# Side-chain swaps in a minibinder against a Chloroflexota protein

The target is the twin-arginine translocation signal domain-containing protein of a Chloroflexota bacterium.

Target sequence: MKDQVSRRQILKGVAAAGVLGGLSVPSAAFANGDEGNRGGSRIRWDLIELNIIGGAPELKPGGEATARAEDDSALNLTGSGTFRPGHPRQVTGGGKWSTDNTDVGPSSGTNNTYRVTELISWHPAPGSLPPTADDDIGNREDARSGLAVLRIAYSDGLDGVLVVSCMLPVGSPHSMDEGFNATRHFVNFFHPDPPTAGNHSNRTAFHVLRHGEDD

Starting binder: SEEEKLEEFLEEVKKELKKKGVSEENANIILSTLRIVFPYLADPENIPELMKEIAERLIEAFQ

The two are predicted to dock like this:
């Protein structure tokens, strides 16, 4: 139908030279963000455990998620961390990783961990948890929908990207995904497994942290 | 199509990465990340600027 046409204009006129020739990084988008997440607030991200109790969600930290490569091999992650929009190097966190893809598995003697080293971008979206949700991670009203692009370092010294995507059931666009995407060496694990319940829920959460309180 | 426009943008970014001497591994990380974030950008009037900003930050992080 016609809906596709308006999205098609679009990367034309982006001169890659203009994008890549700019030495000064524009900081205005992070520095002058809107009132919701602006001015020193940190955002916590989690791979979560989700339980359904009496028809209502209960969110807990310490979950696990999977994303798959084109050949259906899996990258499994646990983890959590924080970032501060407008301050890309003010990040914390990481987690554990594993894979059944023997071409990109861990080096001998490593702990199979990763750490977050930088926020590449943060894209908030509308959405909220239902009022019946039992939020064991943070305040339910501080939950946020969006997409975070993070630089990560694996314990064997390789760098990568972790994309965390969180859709919330009240008001988020239905085209958003829920879960993660990540690179590991030359392999792109860009197909999140479907969201479900349990510790291995394939689900995420973002929470705004109150000023200076929670890490 | 949207996919054709995305591939044109990625090809331009790829040319610039080669000029800057970015390794093939880091170029793959940059280009692949741009590919996965593109469909999640919801505001069509801002997509070109957002993709440019994300590309610049990725290049800064991985060059």
């Amino acid at each position: 139908m016609k809906d596709q046409v308006s999205r098609r204009q679009i990367l034309k006129g982006v001169a890659a030279a203009g994008v890549l020739g700019g030495l000064s990084v524009p900081s205005a988008a992070f520095a002058n963000g809107d009132e919701g997440n602006r001015g020193g607030s940190r955002i916590r991200w989690d791979l979560i455990e989700l339980n359904i109790i009496g028809g209502a969600p209960e969110l807990k930290p310490g979950g696990e998620a999977t994303a798959r490569a084109e050949d259906d091999s899996a990258l499994n992650l646990t983890g959590s961390g924080t970032f501060r929009p407008g301050h890309p190097r003010q990040v914390t966190g990481g987690g554990k990783w594993s894979t059944d893809n023997t071409d990109v598995g861990p080096s001998s003697g490593t702990n199979n961990t990763y750490r977050v080293t930088e926020l590449i971008s943060w894209h908030p979206a509308p959405g909220s948890l239902p009022p019946t949700a039992d939020d064991d991670i943070g305040n339910r009203e501080d939950a946020r929908s969006g997409l975070a692009v993070l630089r990560i370092a694996y314990s064997d010294g390789l760098d990568g990207v972790l994309v965390v995507s969180c859709m919330l059931p009240v008001g988020s666009p239905h085209s958003m995904d829920e879960g993660f995407n990540a690179t590991r060496h030359f392999v792109n694990f860009f197909h999140p497994d479907p969201p479900t319940a349990g510790n291995h829920s394939n689900r995420t959460a973002f929470h705004v942290l109150r000023h200076g309180e929670d890490d | 199509s949207e996919e054709e426009k995305l591939e044109e943008f990625l090809e331009e970014v790829k040319k610039e990465l080669k000029k800057k001497g970015v390794s093939e591994e880091n170029a793959n990380i940059i280009l692949s990340t741009l590919r996965i974030v593109f469909p999640y950008l919801a505001d069509p009037e801002n997509i070109p600027e957002l993709m440019k900003e994300i590309a610049e930050r990725l290049i800064e992080a991985f060059q």

However plausible, the structures and binding effects described here are computed, not measured.

## 1. Lys52Ile

The first candidate replaces Lys52, which lies in binder helix 3 against target Val19, with isoleucine. With this swap, predicted affinity holds steady. The binder shifts and Ile52 meets target Arg8 and Leu11, apparently trading one contact for others of similar worth. The starting sequence remains the working design.

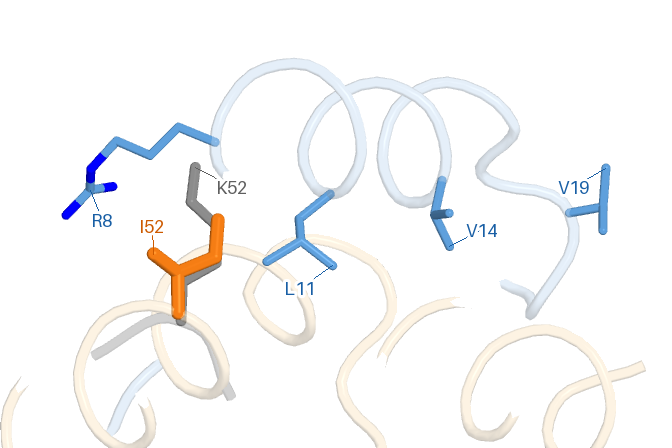
Lys52Ile, with the old side chain gray, the new one orange, and target Arg8, Leu11, Val14 and Val19 blue. The close-ups each come from a single predicted structure, whose polar contacts are dashed; the discussion ignores those that don't recur across predictions.

## 2. Phe9Leu and Glu56Met

Phe9, in helix 1, rests on target Leu11 and Val14, while Glu56, in helix 3, grazes target Val19. Between Phe9Leu with Glu56Met and the working design, predicted binding heavily favors the working design. The candidate cannot be placed reliably on the target, so no new contacts explain the loss, and neither swap can be singled out.

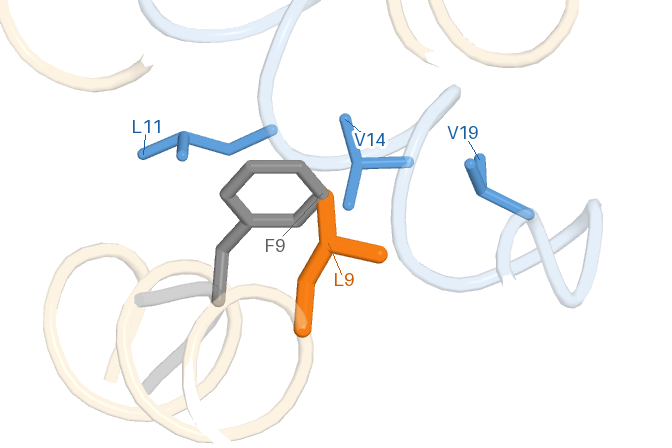
Phe9Leu with target Leu11, Val14 and Val19.

## 3. Glu2Asn and Phe9Leu

Phe9Leu returns alongside Glu2Asn, which alters a helix 1 residue touching target Arg7. Versus the working design, the pair is predicted to bind worse. The binder moves, and neither new residue keeps a stable contact. Losing the broad phenylalanine ring may contribute to both setbacks, although that swap is never tested alone.

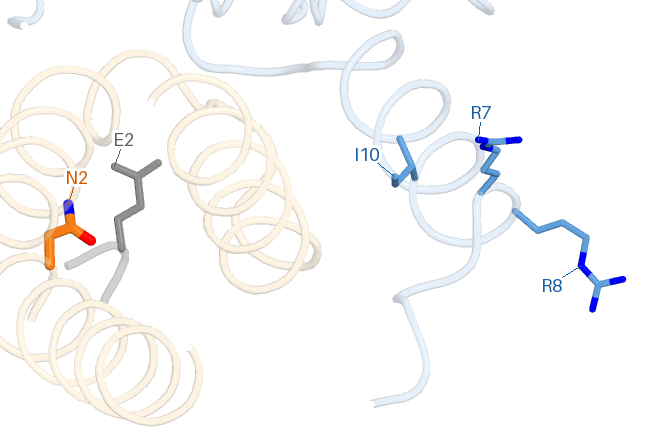
Glu2Asn with target Arg7, Arg8 and Ile10.

## 4. Asn28His

Asn28, in helix 2, only brushes target His185, Phe186 and Asn188. The binder is modified through Asn28His, and its predicted affinity rises sharply. In an adjusted pose, His28 lies against target Phe186 and hydrogen-bonds to that residue's backbone and to Asn188. Binder Glu24 also reaches Phe186, while Ile36 leaves target Val163. The larger side chain probably fills space beside Phe186 that asparagine leaves open. This candidate becomes the working design.

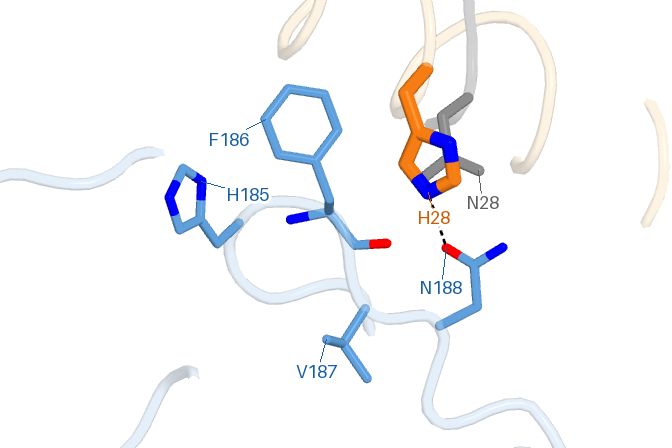
Asn28His with target His185, Phe186, Val187 and Asn188.

## 5. Glu2Gln and Glu25Lys

Binder Glu2 now touches target Leu11, and Glu25, in helix 2, sits against target His185 and Phe186, hydrogen-bonding to the histidine. When Glu2Gln with Glu25Lys is set against the working design, the working design has the advantage in modelled binding. The pose changes, Gln2 finds no lasting partner, and Lys25 keeps the packing without the hydrogen bond. Lysine cannot accept such a bond, which may matter, but the two swaps are not separated.

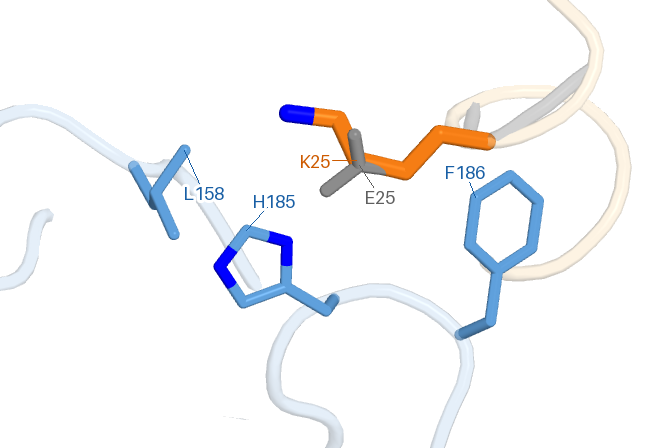
Glu25Lys with target Leu158, His185 and Phe186, the old binder superimposed on the new pose.

## 6. Glu24Asp

Glu24Asp shortens a helix 2 side chain that leans on target Phe186. Compared with the working design, it is expected to bind about equally well. Asp24 still reaches Phe186 after the binder shifts, suggesting that either length serves. The swap is not retained.

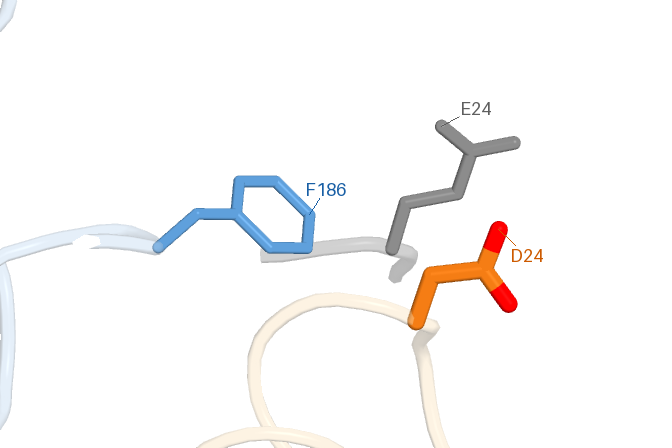
Glu24Asp with target Phe186.

## 7. Tyr40Lys and Glu45Pro

Tyr40, in helix 2, contacts target Leu147 and Asp177, hydrogen-bonding to the aspartate's side chain and backbone. Glu45, in the following loop, has no consistent partner. With Tyr40Lys and Glu45Pro in place, computed affinity rises.

The binder repositions, and Lys40 lies along target Leu147 and Val163, forming a salt bridge with Asp177 and a hydrogen bond with Asn181. Lysine plausibly suits this mixed surface because its hydrocarbon stem covers nonpolar residues while its charged tip reaches polar ones. Pro45 makes no stable contact but could stiffen the loop, so the credit cannot be divided. Both swaps enter the working design.

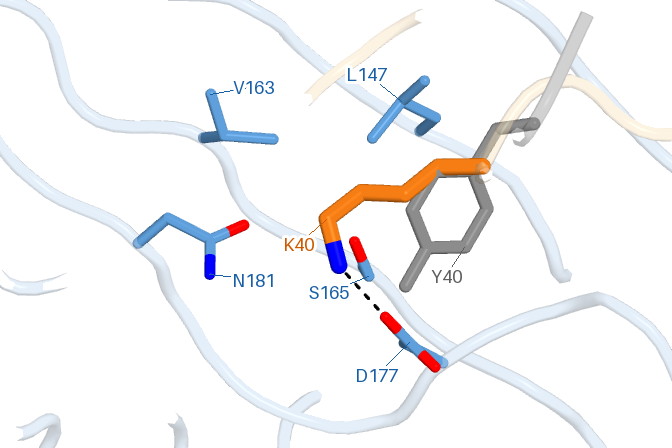
Tyr40Lys with target Leu147, Val163, Asp177 and Asn181, the old binder superimposed on the new pose.

## 8. Glu49Val

Glu49, in helix 3, has no lasting contact with the target. Glu49Val against the working design is roughly a tie in predicted binding. Val49 only skims target Leu23, probably burying too little surface to help. As the pose shifts, binder Phe9 gains target Val14 and Arg57 loses its hydrogen bond to the backbone of target Ile120. The working design keeps Glu49.

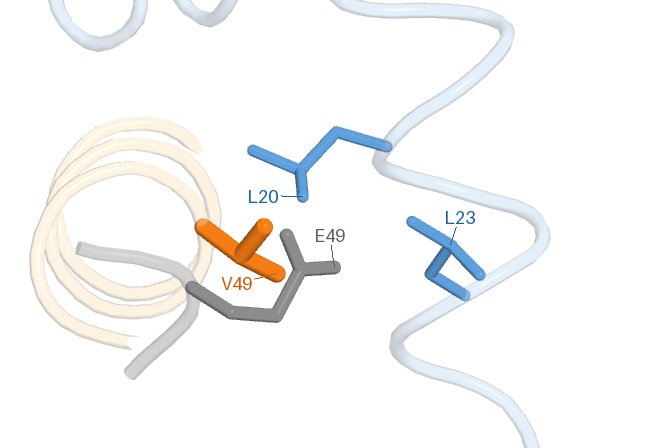
Glu49Val with target Leu20 and Leu23.

## 9. Pro44Tyr

Pro44Tyr puts an aromatic side chain at a loop position without a steady target partner. Versus the working design, the candidate is predicted to bind better. Tyr44 settles against target His123, Pro124 and Met176 and hydrogen-bonds to the backbone of the first two.

The accompanying shift brings binder Ile36 back to target Val163 and His28 onto Val187, but costs the hydrogen bonds from Glu25 to target His185 and from His28 and Ser32 to target Asn188. The new packing appears to outweigh these losses, and Tyr44 is carried forward.

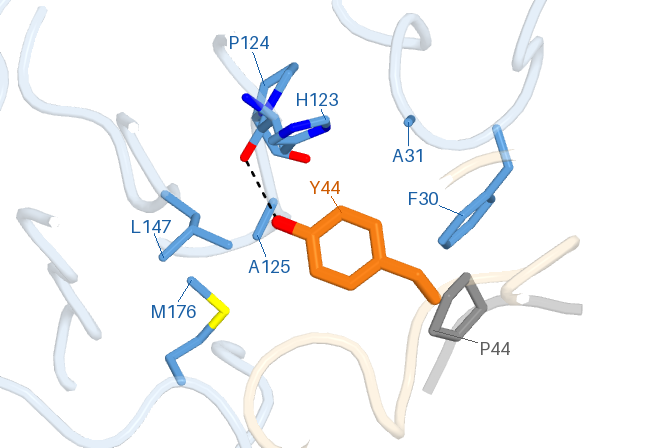
Pro44Tyr with target residues including His123, Pro124 and Met176.

## 10. Pro45Asp

Loop residue Pro45 now rests on target Phe30. The binder is altered through Pro45Asp, and its modelled affinity stays about level. Asp45 holds no stable contact, while binder Phe62 gains one with target Gly160. The proline's contact seems dispensable, but the working design is unchanged.

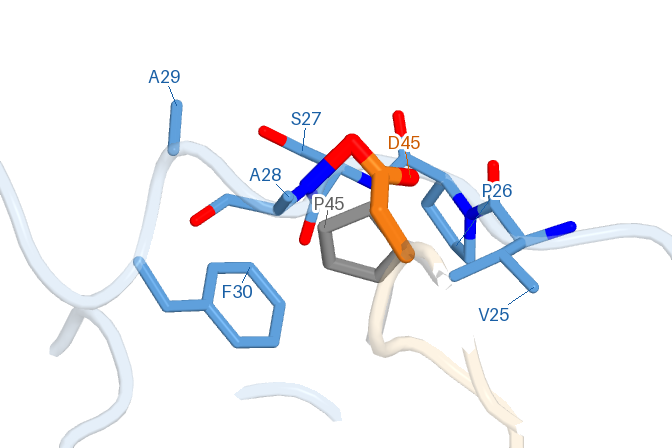
Pro45Asp with the target segment from Val25 to Phe30.

## 11. Pro45Ile

Pro45Ile replaces the same proline, beside target Phe30, with a branched nonpolar residue. In expected binding, neither candidate nor working design has a clear advantage. Ile45 touches target Ala29, Phe30 and Ala31 and makes a main-chain hydrogen bond with Phe30, while binder Tyr44 loses its packing against target Pro124. Since proline, aspartate and isoleucine fare alike, contacts here probably contribute little. Pro45 stays.

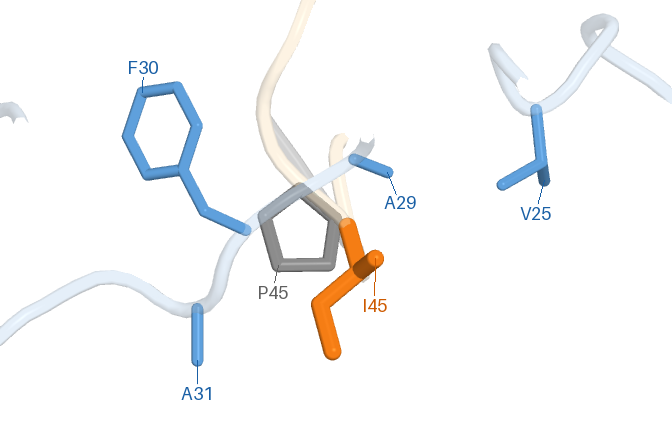
Pro45Ile with target Val25, Ala29, Phe30 and Ala31.

## 12. His28Glu and Glu53Lys

Binder His28 lies against target Phe186 and Val187 and hydrogen-bonds to the backbone of His185 and Phe186, whereas Glu53, in helix 3, has no regular partner. Relative to the working design, His28Glu with Glu53Lys is predicted to bind about as well. Glu28 keeps only the Phe186 contact, and binder Glu24 loses its own. Reaching Phe186 may therefore matter more than histidine's hydrogen bonds, although compensation by Lys53 cannot be excluded. Neither swap is kept.

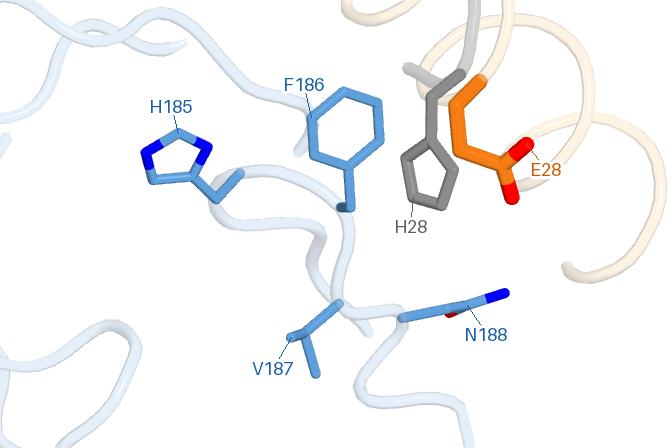
His28Glu with target His185, Phe186, Val187 and Asn188.

## 13. Ser32Arg and Ile54Lys

Ser32, in helix 2, abuts target Asn188, and Ile54, in helix 3, lies on target His123. When the binder takes Ser32Arg and Ile54Lys, its predicted affinity falls steeply. No dependable model of the complex emerges to show why. Arginine may crowd a site that fits serine, or lysine may bury a charge where a nonpolar group belongs. Both swaps are discarded.

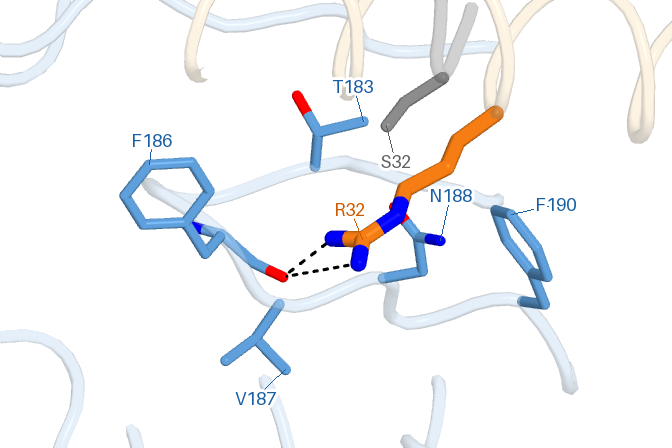
Ser32Arg with target Thr183, Phe186, Val187, Asn188 and Phe190.

## 14. Tyr44Phe

Tyr44Phe removes the hydroxyl from the loop residue that covers target His123, Pro124 and Met176 and hydrogen-bonds to the backbone there. The comparison with the working design is about even in computed binding. Phe44 lacks those bonds but contacts target Phe30, His123 and Met176, suggesting that the ring supplies most of the benefit. Nearby, binder Asp43 exchanges its hydrogen bond to target Ser175 for simple packing. Tyr44 is retained.

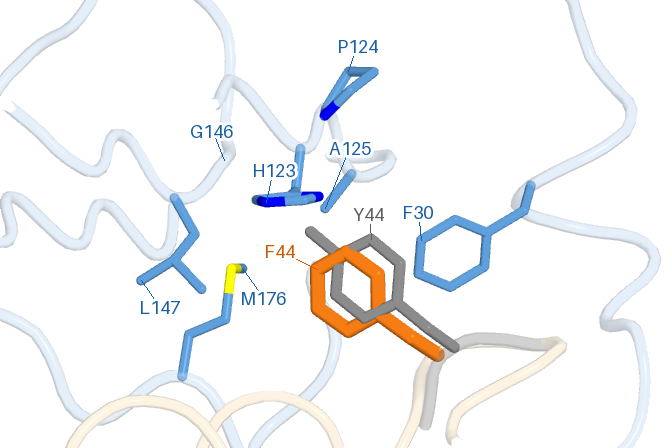
Tyr44Phe with target residues including Phe30, His123, Pro124 and Met176.

## 15. Glu56Phe

Glu56Phe places a ring at a helix 3 position that now has no persistent target contact. Versus the working design, it is predicted to bind similarly. Phe56 finds no steady partner either, which probably explains the indifference, and the swap is dropped.

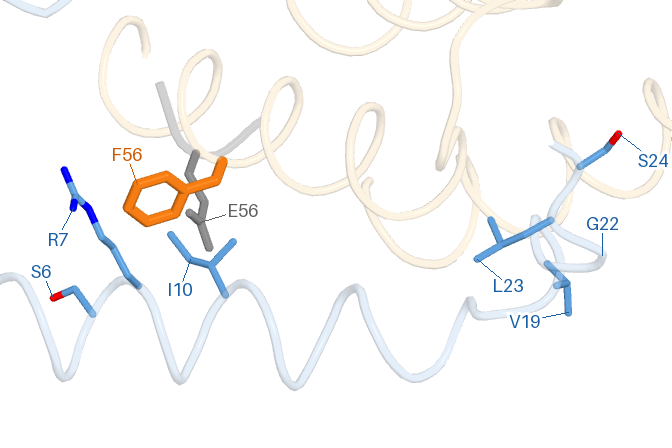
Glu56Phe with target residues including Arg7, Ile10, Val19 and Leu23.

## The resulting design and the target's preferences

The best design carries Asn28His, Tyr40Lys, Pro44Tyr and Glu45Pro. It is predicted to bind far better than the starting binder, and its interface is modelled with confidence.

Final binder: SEEEKLEEFLEEVKKELKKKGVSEENAHIILSTLRIVFPKLADYPNIPELMKEIAERLIEAFQ

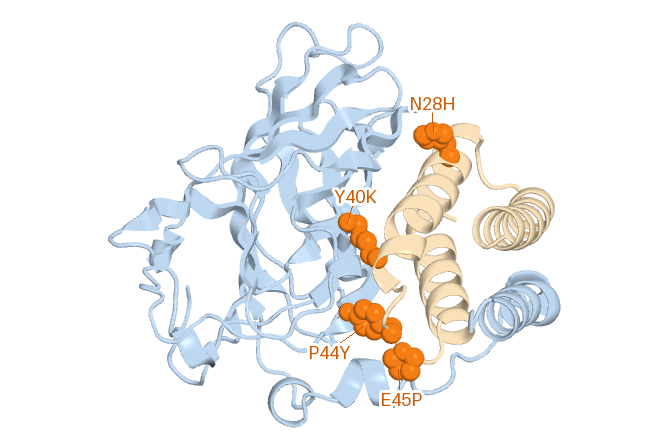
The final complex, with the target pale blue, the binder pale orange and the changed side chains as orange spheres.

The predictions favor a binder that lays nonpolar side chains across the target's strands. In helix 2, Ile29 and Thr33 meet target Val161, Ile36 reaches Val163 and Phe190, and Val37 and Leu41 cover Leu147. In helix 3, Ile54 meets target His123, Arg57 and Leu58 meet Ile120, and Phe62 lies on Arg151 and Val161. Most of these positions are never varied, so their importance is inferred from structure alone.

Around this core, the predictions favor a residue at binder position 28 large enough to rest on target Phe186, and an aromatic ring at 44, tyrosine or phenylalanine, against target His123 and Met176. Lysine at 40, tested only together with Pro45, spans nonpolar target Leu147 and Val163 and the polar groups around Asp177 and Asn181. Positions 24, 45, 49, 52 and 56 tolerate the single swaps tried without gaining from them.

The predictions disfavor long, positively charged residues at 32 and 54 together, Glu25Lys combined with Glu2Gln, and both pairings that contain Phe9Leu, although helix 1 lies outside the final interface. Each of these cautions applies to a pair of swaps, since no candidate isolates the responsible change.